Side-chain replacements in a minibinder against a DUF4864 domain-containing protein

The target is a DUF4864 domain-containing protein from Alphaproteobacteria, and the sequence used may be just one domain of it. The site combines a helical patch with a neighbouring stretch of beta sheet, and the binder is a helical miniprotein of 64 residues. Nothing here was measured: both the structures and the effects on binding are computational predictions.

Target sequence: MLQKYMFILIAVCIASTAAGSDLSRTAPHPSLSPLDVVKIVMNALQKNDEPSKNRGIAVTFNFASPANKNITGPIERFVNMVSGPVYGQMVDHLGVVYEKIKIKGDSASIDVIIKVVSGKFVGFRFLLTKQRDNEFDETWMTDSVTPIEVISS

Starting binder sequence: MKEIDYEKEVKEYGPGYLRFIAVLQAYLNGKISKEEFEKRVKNALDVTGVDEKKVKEFLKKYLN

Predicted complex (target, then binder):
């Protein structure tokens, strides 16, 4: 019997060559990868007051998972927390380096290294979960952002 | 049915535990099977690097 491999290969260039993630989004969407979410948040925080005061923090809160919002909300409380001495270092930052994202099932983790307005470098770990069975089903959202030690050399 | 106080547990263990709390709550509410619960916990451990022994001790507070 002959093998019939050959013509299968054409059938499926359906591949998720999602041409360019839409990083202009400011709310969760199924087309956004977990890395896209972190980039949106970090870009928004870099220009925190454009076009309006604390818009970057507001975008960050839009991507906070329901479980996260339950702990850190409402938005006014979240603004106070992010404006504090630890997380305020992300506001108006001078740049970010994204380390390799780890994804397994509905869980993702990525460390970012940012240059703070003072010129020093600080690190943060983003933990994200793909939402299931809630109003954000099939979207990646942030569960936590925690400071990490940066080993500079 | 056991309701987990998310804010209390996050305050005690840190915000990195939020995923484990949520998966545990889903399991206790009967939304996911034991097999799915174990898989989600393992995947979160592999990704986050949180101390597996401490996570298992946390989970045991609510199991059985």

At the outset, the binder's first helix places Y6 on target A67 and V10 on target I71, while E7 forms a salt bridge with target R77. From the second helix, L18 lies against target A67, N68, I71 and D143, P15 against T146, and R19 against T129. The third helix meets the sheet, with N43 and D46 at target K104, V47 across K102 to K104 and S107 to S109, and T48 on L127. Each mutant carries one replacement in the incumbent, meaning the best design so far, and is compared with it.

R19L yields a binder predicted to grip the target less firmly than the incumbent, here the starting design. Arginine at this second-helix position rests on target T129, whereas the leucine mutant cannot be placed on the target with confidence. Leucine has no polar group, which may suit it poorly to a spot beside a threonine hydroxyl.

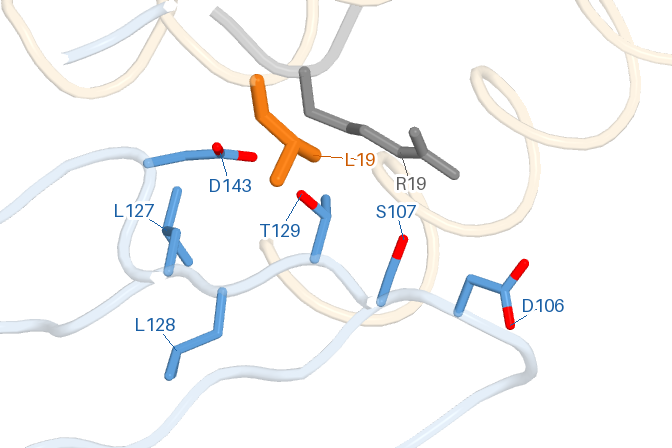
R19L near target S107, T129 and D143, with the old side chain in gray, the new one in orange and target residues in blue. These views use one predicted model apiece and draw its polar contacts as dashes; the description keeps to bonds found in a majority of the models.

A44G is likely to be detrimental to binding, relative to the incumbent. Binder A44, in the third helix, only grazes target S107, and with glycine the model finds no reliable arrangement of the complex. So light a contact explains little, but glycine's flexibility may loosen the helix that presents V47 to the sheet.

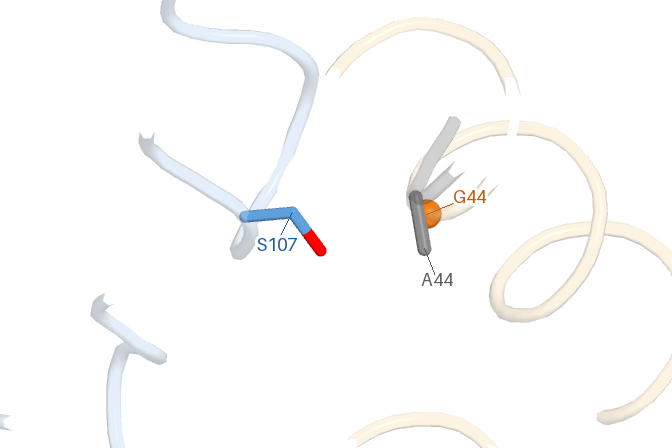
A44G beside target S107.

For V10M, computed binding is weaker than that of the incumbent. The valine sits against target I71, and the methionine mutant has no well-defined binding mode. Both side chains are hydrophobic, so the difference is plausibly one of shape, with a short, branched group fitting better than a long, flexible one.

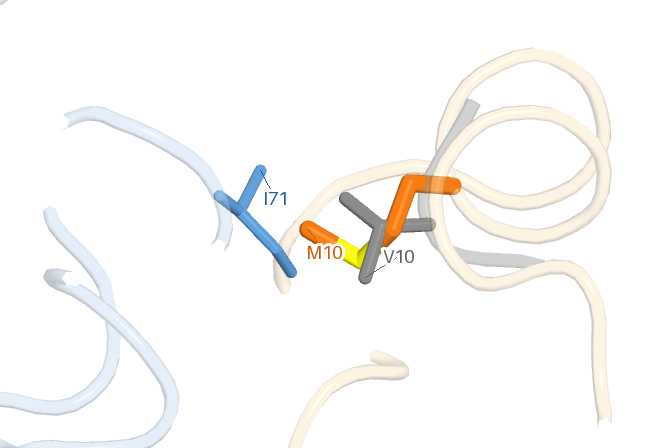
V10M beside target I71.

Should E7D be made, recognition of the target is expected to deteriorate. Binder E7 pairs with target R77, while the aspartate mutant leaves the binder's position uncertain. The negative charge is kept but the side chain is one methylene shorter, which suggests that reach matters to this salt bridge.

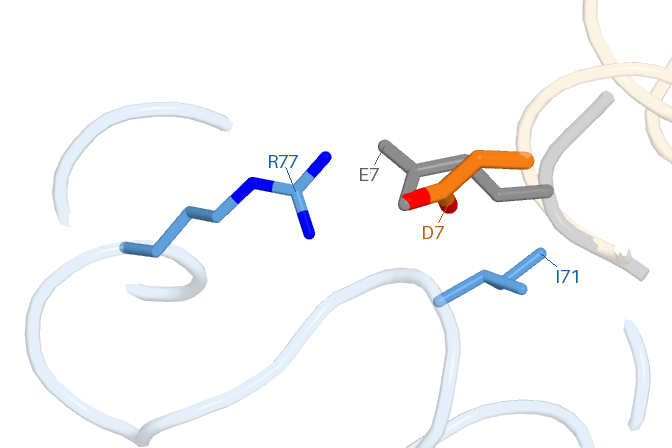
E7D with target I71 and R77.

The R19Y mutant, set against the incumbent, is modelled as a weaker binder. The arginine's contact with target T129 gives way to a complex that cannot be predicted with assurance. Tyrosine does offer a hydroxyl, but at the end of a large, rigid ring that may be hard to accommodate here.

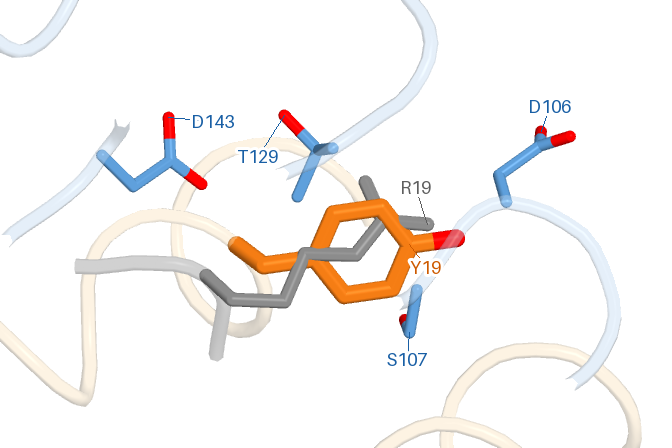
R19Y among target D106, S107, T129 and D143.

The binder bearing Y62F is predicted to stick to the target about as well as the incumbent. Position 62 is in the fourth helix, and neither tyrosine nor phenylalanine makes lasting contact with the target there. The hydroxyl appears dispensable, but removing it brings no advantage, so Y62 stays.

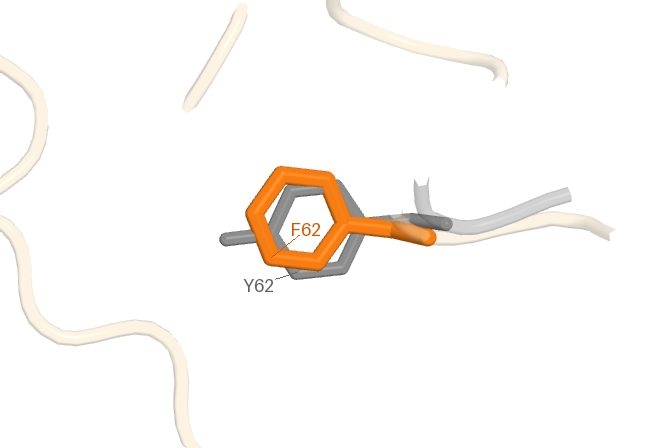
Y62F, with no target residue close enough to be drawn.

A44F gives a binder whose computed grip is less firm than the incumbent's. Alanine just brushes target S107, and with phenylalanine no trustworthy docking emerges. The ring may crowd the interface or the binder's own helices. Taken with the glycine result, this points to a position that needs a small, helix-friendly residue.

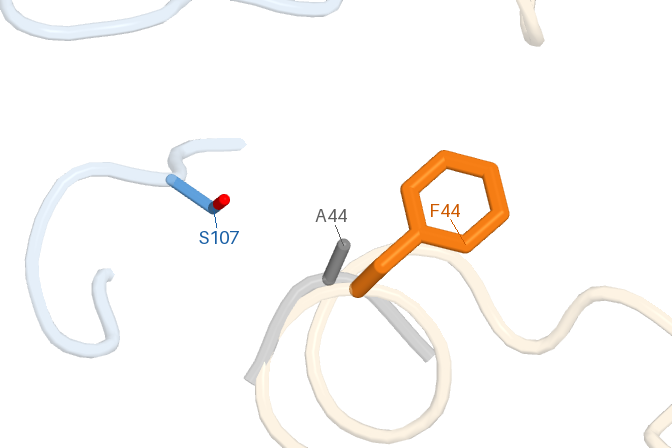
A44F near target S107, with the mutant laid onto the earlier design's pose.

D46N is likely to harm binding compared with the incumbent. Binder D46, in the third helix, makes a salt bridge with target K104, and the asparagine mutant settles into no dependable orientation. Asparagine is nearly the same size as aspartate but neutral, so lost attraction to the lysine is the natural reading.

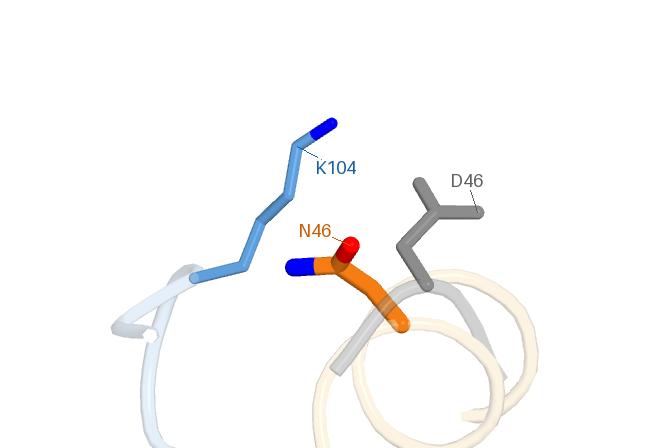
D46N near target K104, with the mutant laid onto the earlier design's pose.

With R19H, predicted binding is stronger than that of the incumbent. Histidine rests on target T129 just as arginine does, so the contacts alone do not explain the gain. One inference that fits all the residues tried here is that the position prefers a compact polar side chain: arginine is long, tyrosine bulky and leucine nonpolar. H19 is carried forward in the new incumbent.

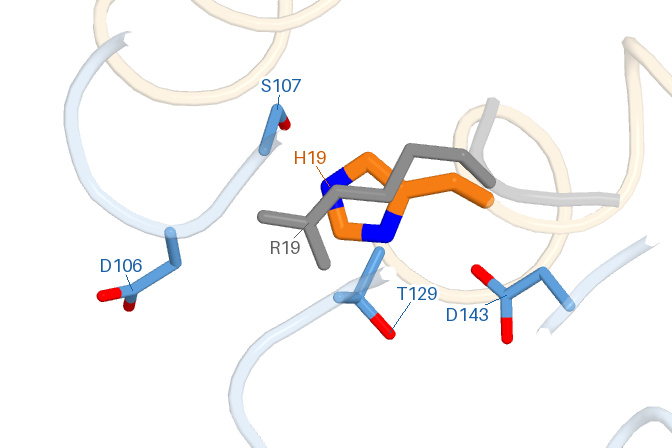
R19H among target D106, S107, T129 and D143.

If E7A is made in this incumbent, recognition of the target is predicted to worsen. The salt bridge to target R77 disappears, and alanine is left with only a glancing contact with I71. Alanine is comfortable in a helix, so the missing carboxylate is a more probable cause than damage to the fold.

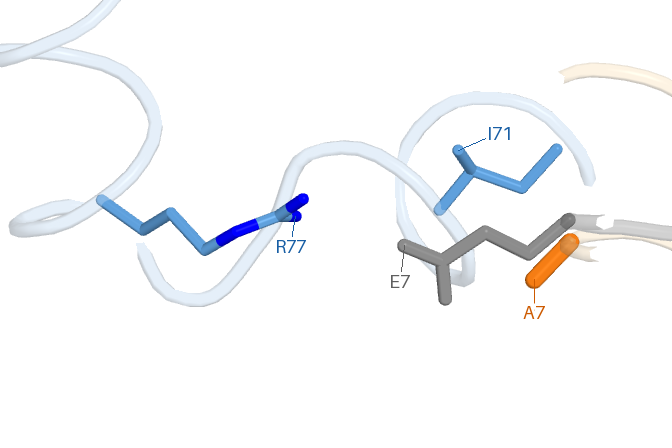
E7A with target I71 and R77.

The L18F mutant is computed to be a far weaker binder than the incumbent. In the incumbent, L18 nestles against target A67, N68 and D143, where the helical patch meets the sheet. With phenylalanine, no convincing complex is obtained. A broad, flat ring probably cannot fit the space that leucine fills.

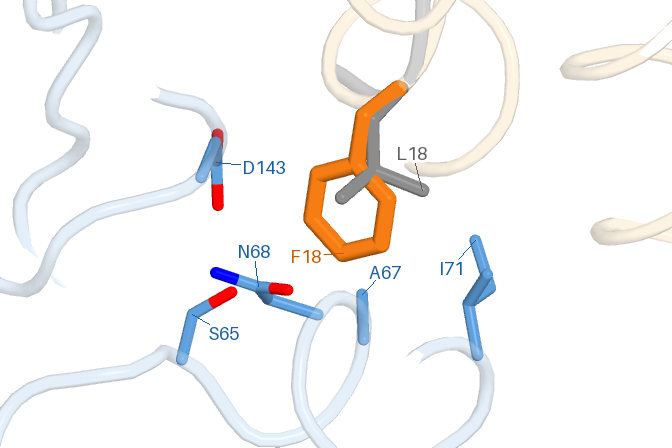
L18F among target A67, N68, I71 and D143, with the mutant laid onto the earlier design's pose.

The binder carrying Y6L is expected to stick to the target worse than the incumbent. Binder Y6 leans on target I71 at this stage, and with leucine the placement of the binder becomes unclear. Hydrophobicity alone seems insufficient, and the position may need the length and broad face of tyrosine.

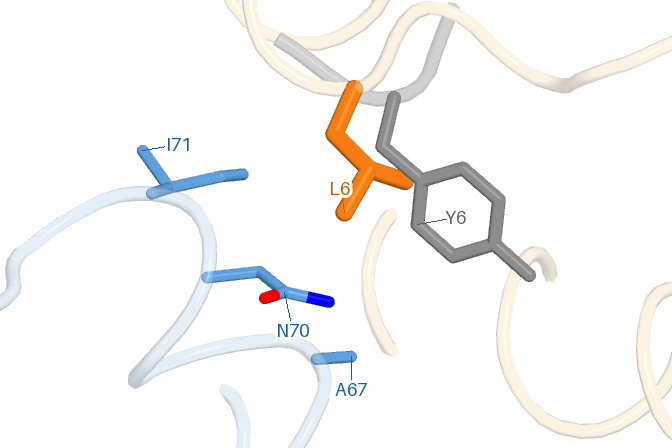
Y6L with target A67, N70 and I71.

D46N, now made alongside H19, yields a binder predicted to hold the target less firmly than the incumbent. Here aspartate and asparagine both make only marginal contact with target K104, so the contacts do not account for the loss. Attraction between opposite charges acts beyond touching distance, which could explain why aspartate is preferred in both backgrounds.

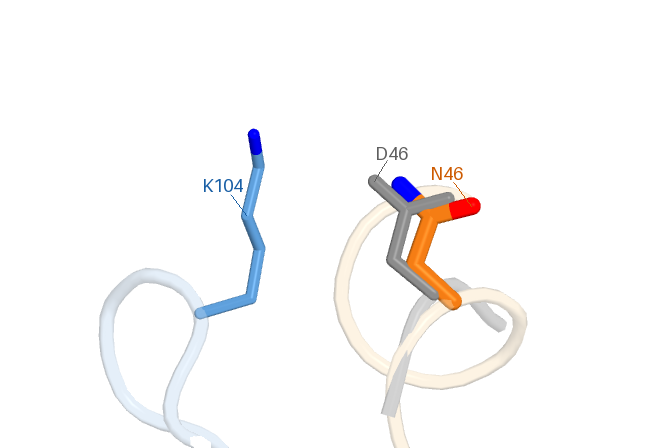
D46N beside target K104.

E7N is likely to be unfavorable for binding, relative to the incumbent. Asparagine lies against target I71 in place of making glutamate's salt bridge with R77, and elsewhere binder R40 comes close to the like-charged target R132. A neutral polar group appears to be no substitute for the ion pair.

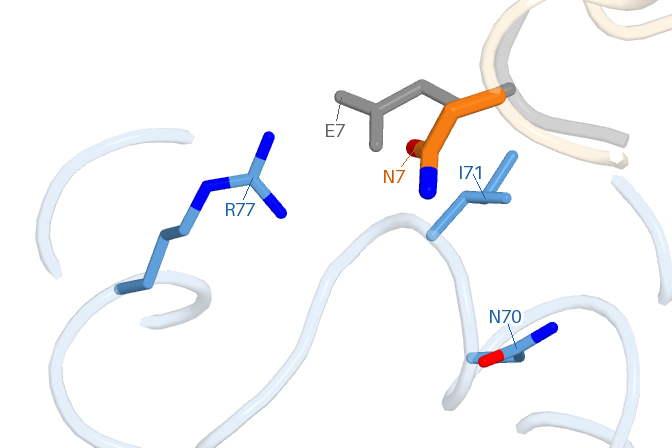
E7N with target N70, I71 and R77.

In the G16R mutant, modelled binding is far stronger than that of the incumbent. Glycine, in the second helix, scarcely reaches target L127 and S144. Arginine lies across L127 and T146 and forms a hydrogen bond with T146, while binder T48 gains a backbone hydrogen bond to target R125. The new arginine is itself near R125, but filling unused space on the sheet seems to outweigh any repulsion. Replacing glycine may also steady the helix. R16 joins H19 in the incumbent.

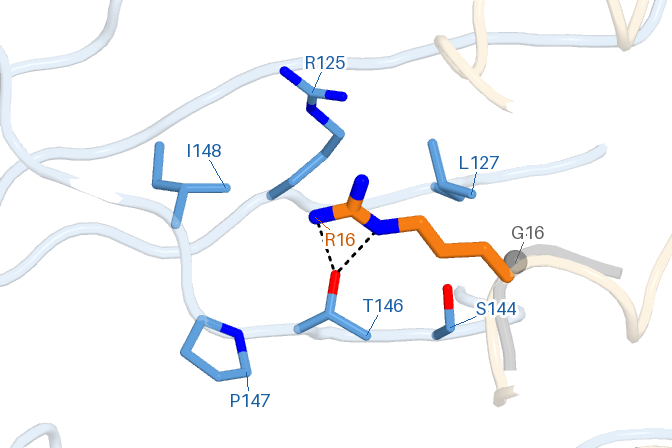
G16R with target R125, L127, S144, T146 and P147.

Should Y6H be made, recognition of the target is predicted to deteriorate sharply. Tyrosine now only skims target A67, N70 and I71, whereas histidine sits more closely on A67 and N70. Binder H19 also gains contact with target S107 and a hydrogen bond to D143. However, R16 loses its packing and hydrogen bond at target T146, T48 loses its bond to R125, and R40 approaches target R132. The smaller ring may let the whole binder shift, giving up more on the sheet than it gains nearby.

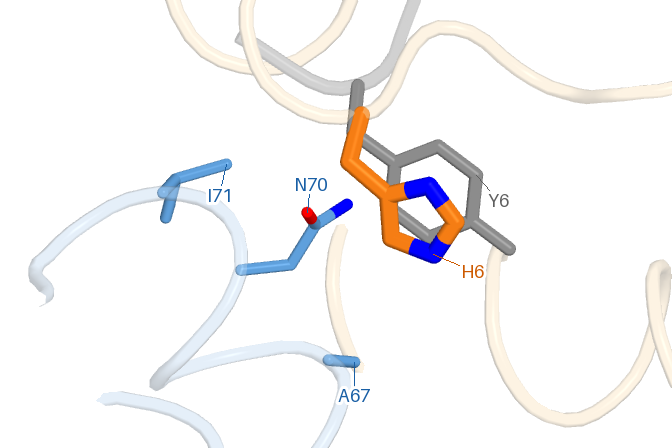
Y6H with target A67, N70 and I71.

E7D, made with R16 and H19 in place, is predicted to give a much weaker binder than the incumbent. Aspartate fails to keep the salt bridge with target R77 and only brushes I71. Although binder Y6 settles onto target A67, R16 no longer packs against T146, and V47 loses its contact with K102 and a backbone hydrogen bond to S109. Like charges also draw close, binder E36 to target D106 and binder R40 to target R132. The salt bridge may therefore help to orient the entire interface.

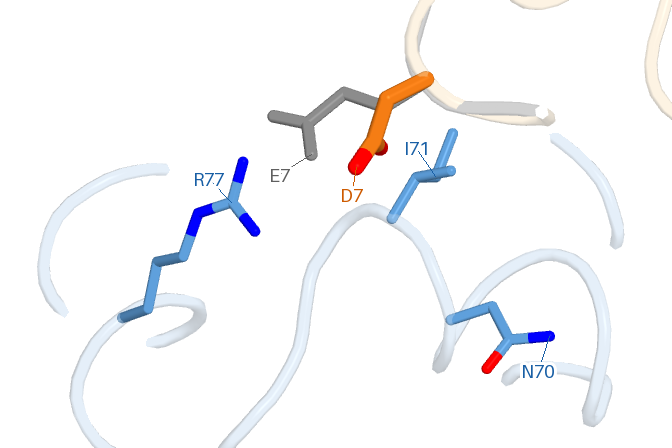
E7D with target N70, I71 and R77.

The binder bearing A22P is computed to stick to the target better than the incumbent. Alanine, in the second helix, hardly touches target A67, while proline packs against it. Binder Y6 also comes to rest on target A67 and N70, and H19 forms a hydrogen bond with S107. Proline usually disturbs a helix, but here its ring, or a small bend it induces, may improve the fit. P22 is carried forward.

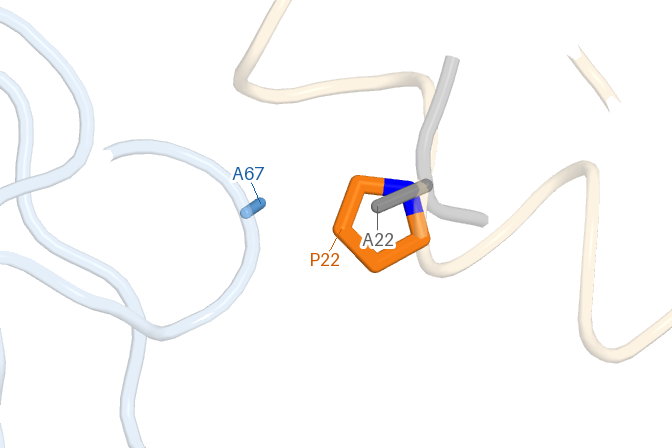
A22P beside target A67.

R16N yields a binder predicted to grip the target about as firmly as the incumbent. Arginine packs on target L127 and T146 and forms hydrogen bonds with T146 and the backbone of P147, while lying near the like charge of R125. Asparagine keeps only the L127 contact and bonds to S144 instead, and binder L18 loses its contact with target N68. Relief from repulsion may offset these losses, and a positive charge appears unnecessary here. The incumbent keeps R16.

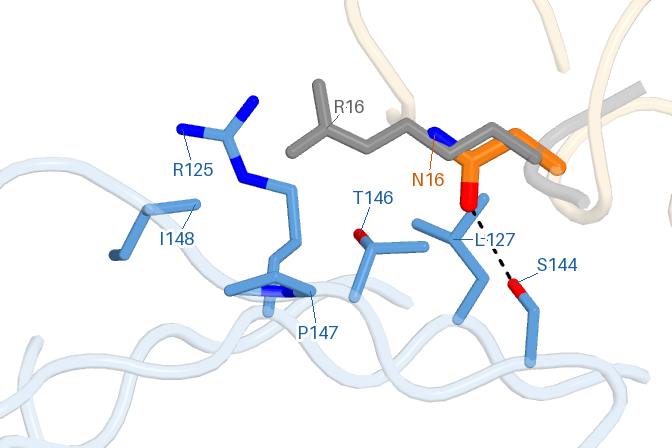
R16N with target R125, L127, S144, T146 and P147.

The best design overall combines G16R, R19H and A22P, all in the second helix. It is predicted to bind far better than the starting design, and its interface is modelled with confidence. In this complex H19 forms hydrogen bonds with target S107, T129 and D143, consistent with a preference for a compact polar residue there.

Final binder sequence: MKEIDYEKEVKEYGPRYLHFIPVLQAYLNGKISKEEFEKRVKNALDVTGVDEKKVKEFLKKYLN

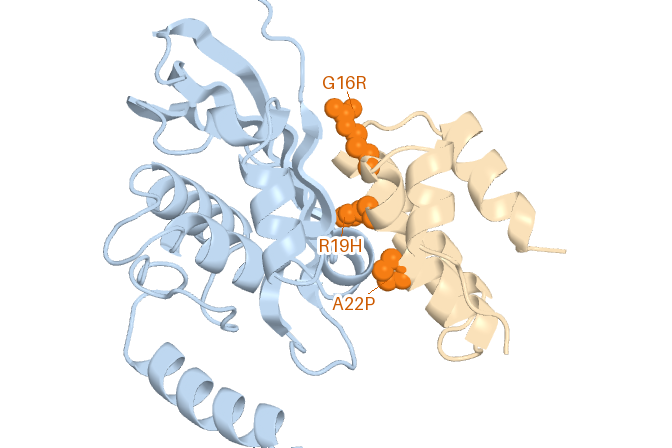
The whole final complex, with the target in pale blue, the binder in pale orange and the side chains that differ from the start as orange spheres.

Against this target, the predictions favor a second helix that fits closely between the helical patch and the sheet. Binder position 16 does best with a side chain that reaches target L127 and forms a hydrogen bond nearby, with arginine and asparagine serving about equally. Position 18 favors leucine over phenylalanine, position 19 favors histidine over arginine, leucine or tyrosine, and position 22 favors proline against target A67.

On either side, the predictions favor keeping the original anchors. In the first helix these are tyrosine at 6 and valine at 10 against the patch around target I71, and glutamate at 7, which has both the charge and the length to pair with R77. In the third helix they are alanine at 44 and aspartate at 46, near target K104. Binder P15, N43, V47 and T48 also contact the sheet, but their preferences remain untested. The changes to avoid are shortening or neutralizing E7, neutralizing D46, putting leucine or histidine at 6, lengthening V10 to methionine, placing glycine at 44, and introducing a large aromatic ring at 18, 19 or 44.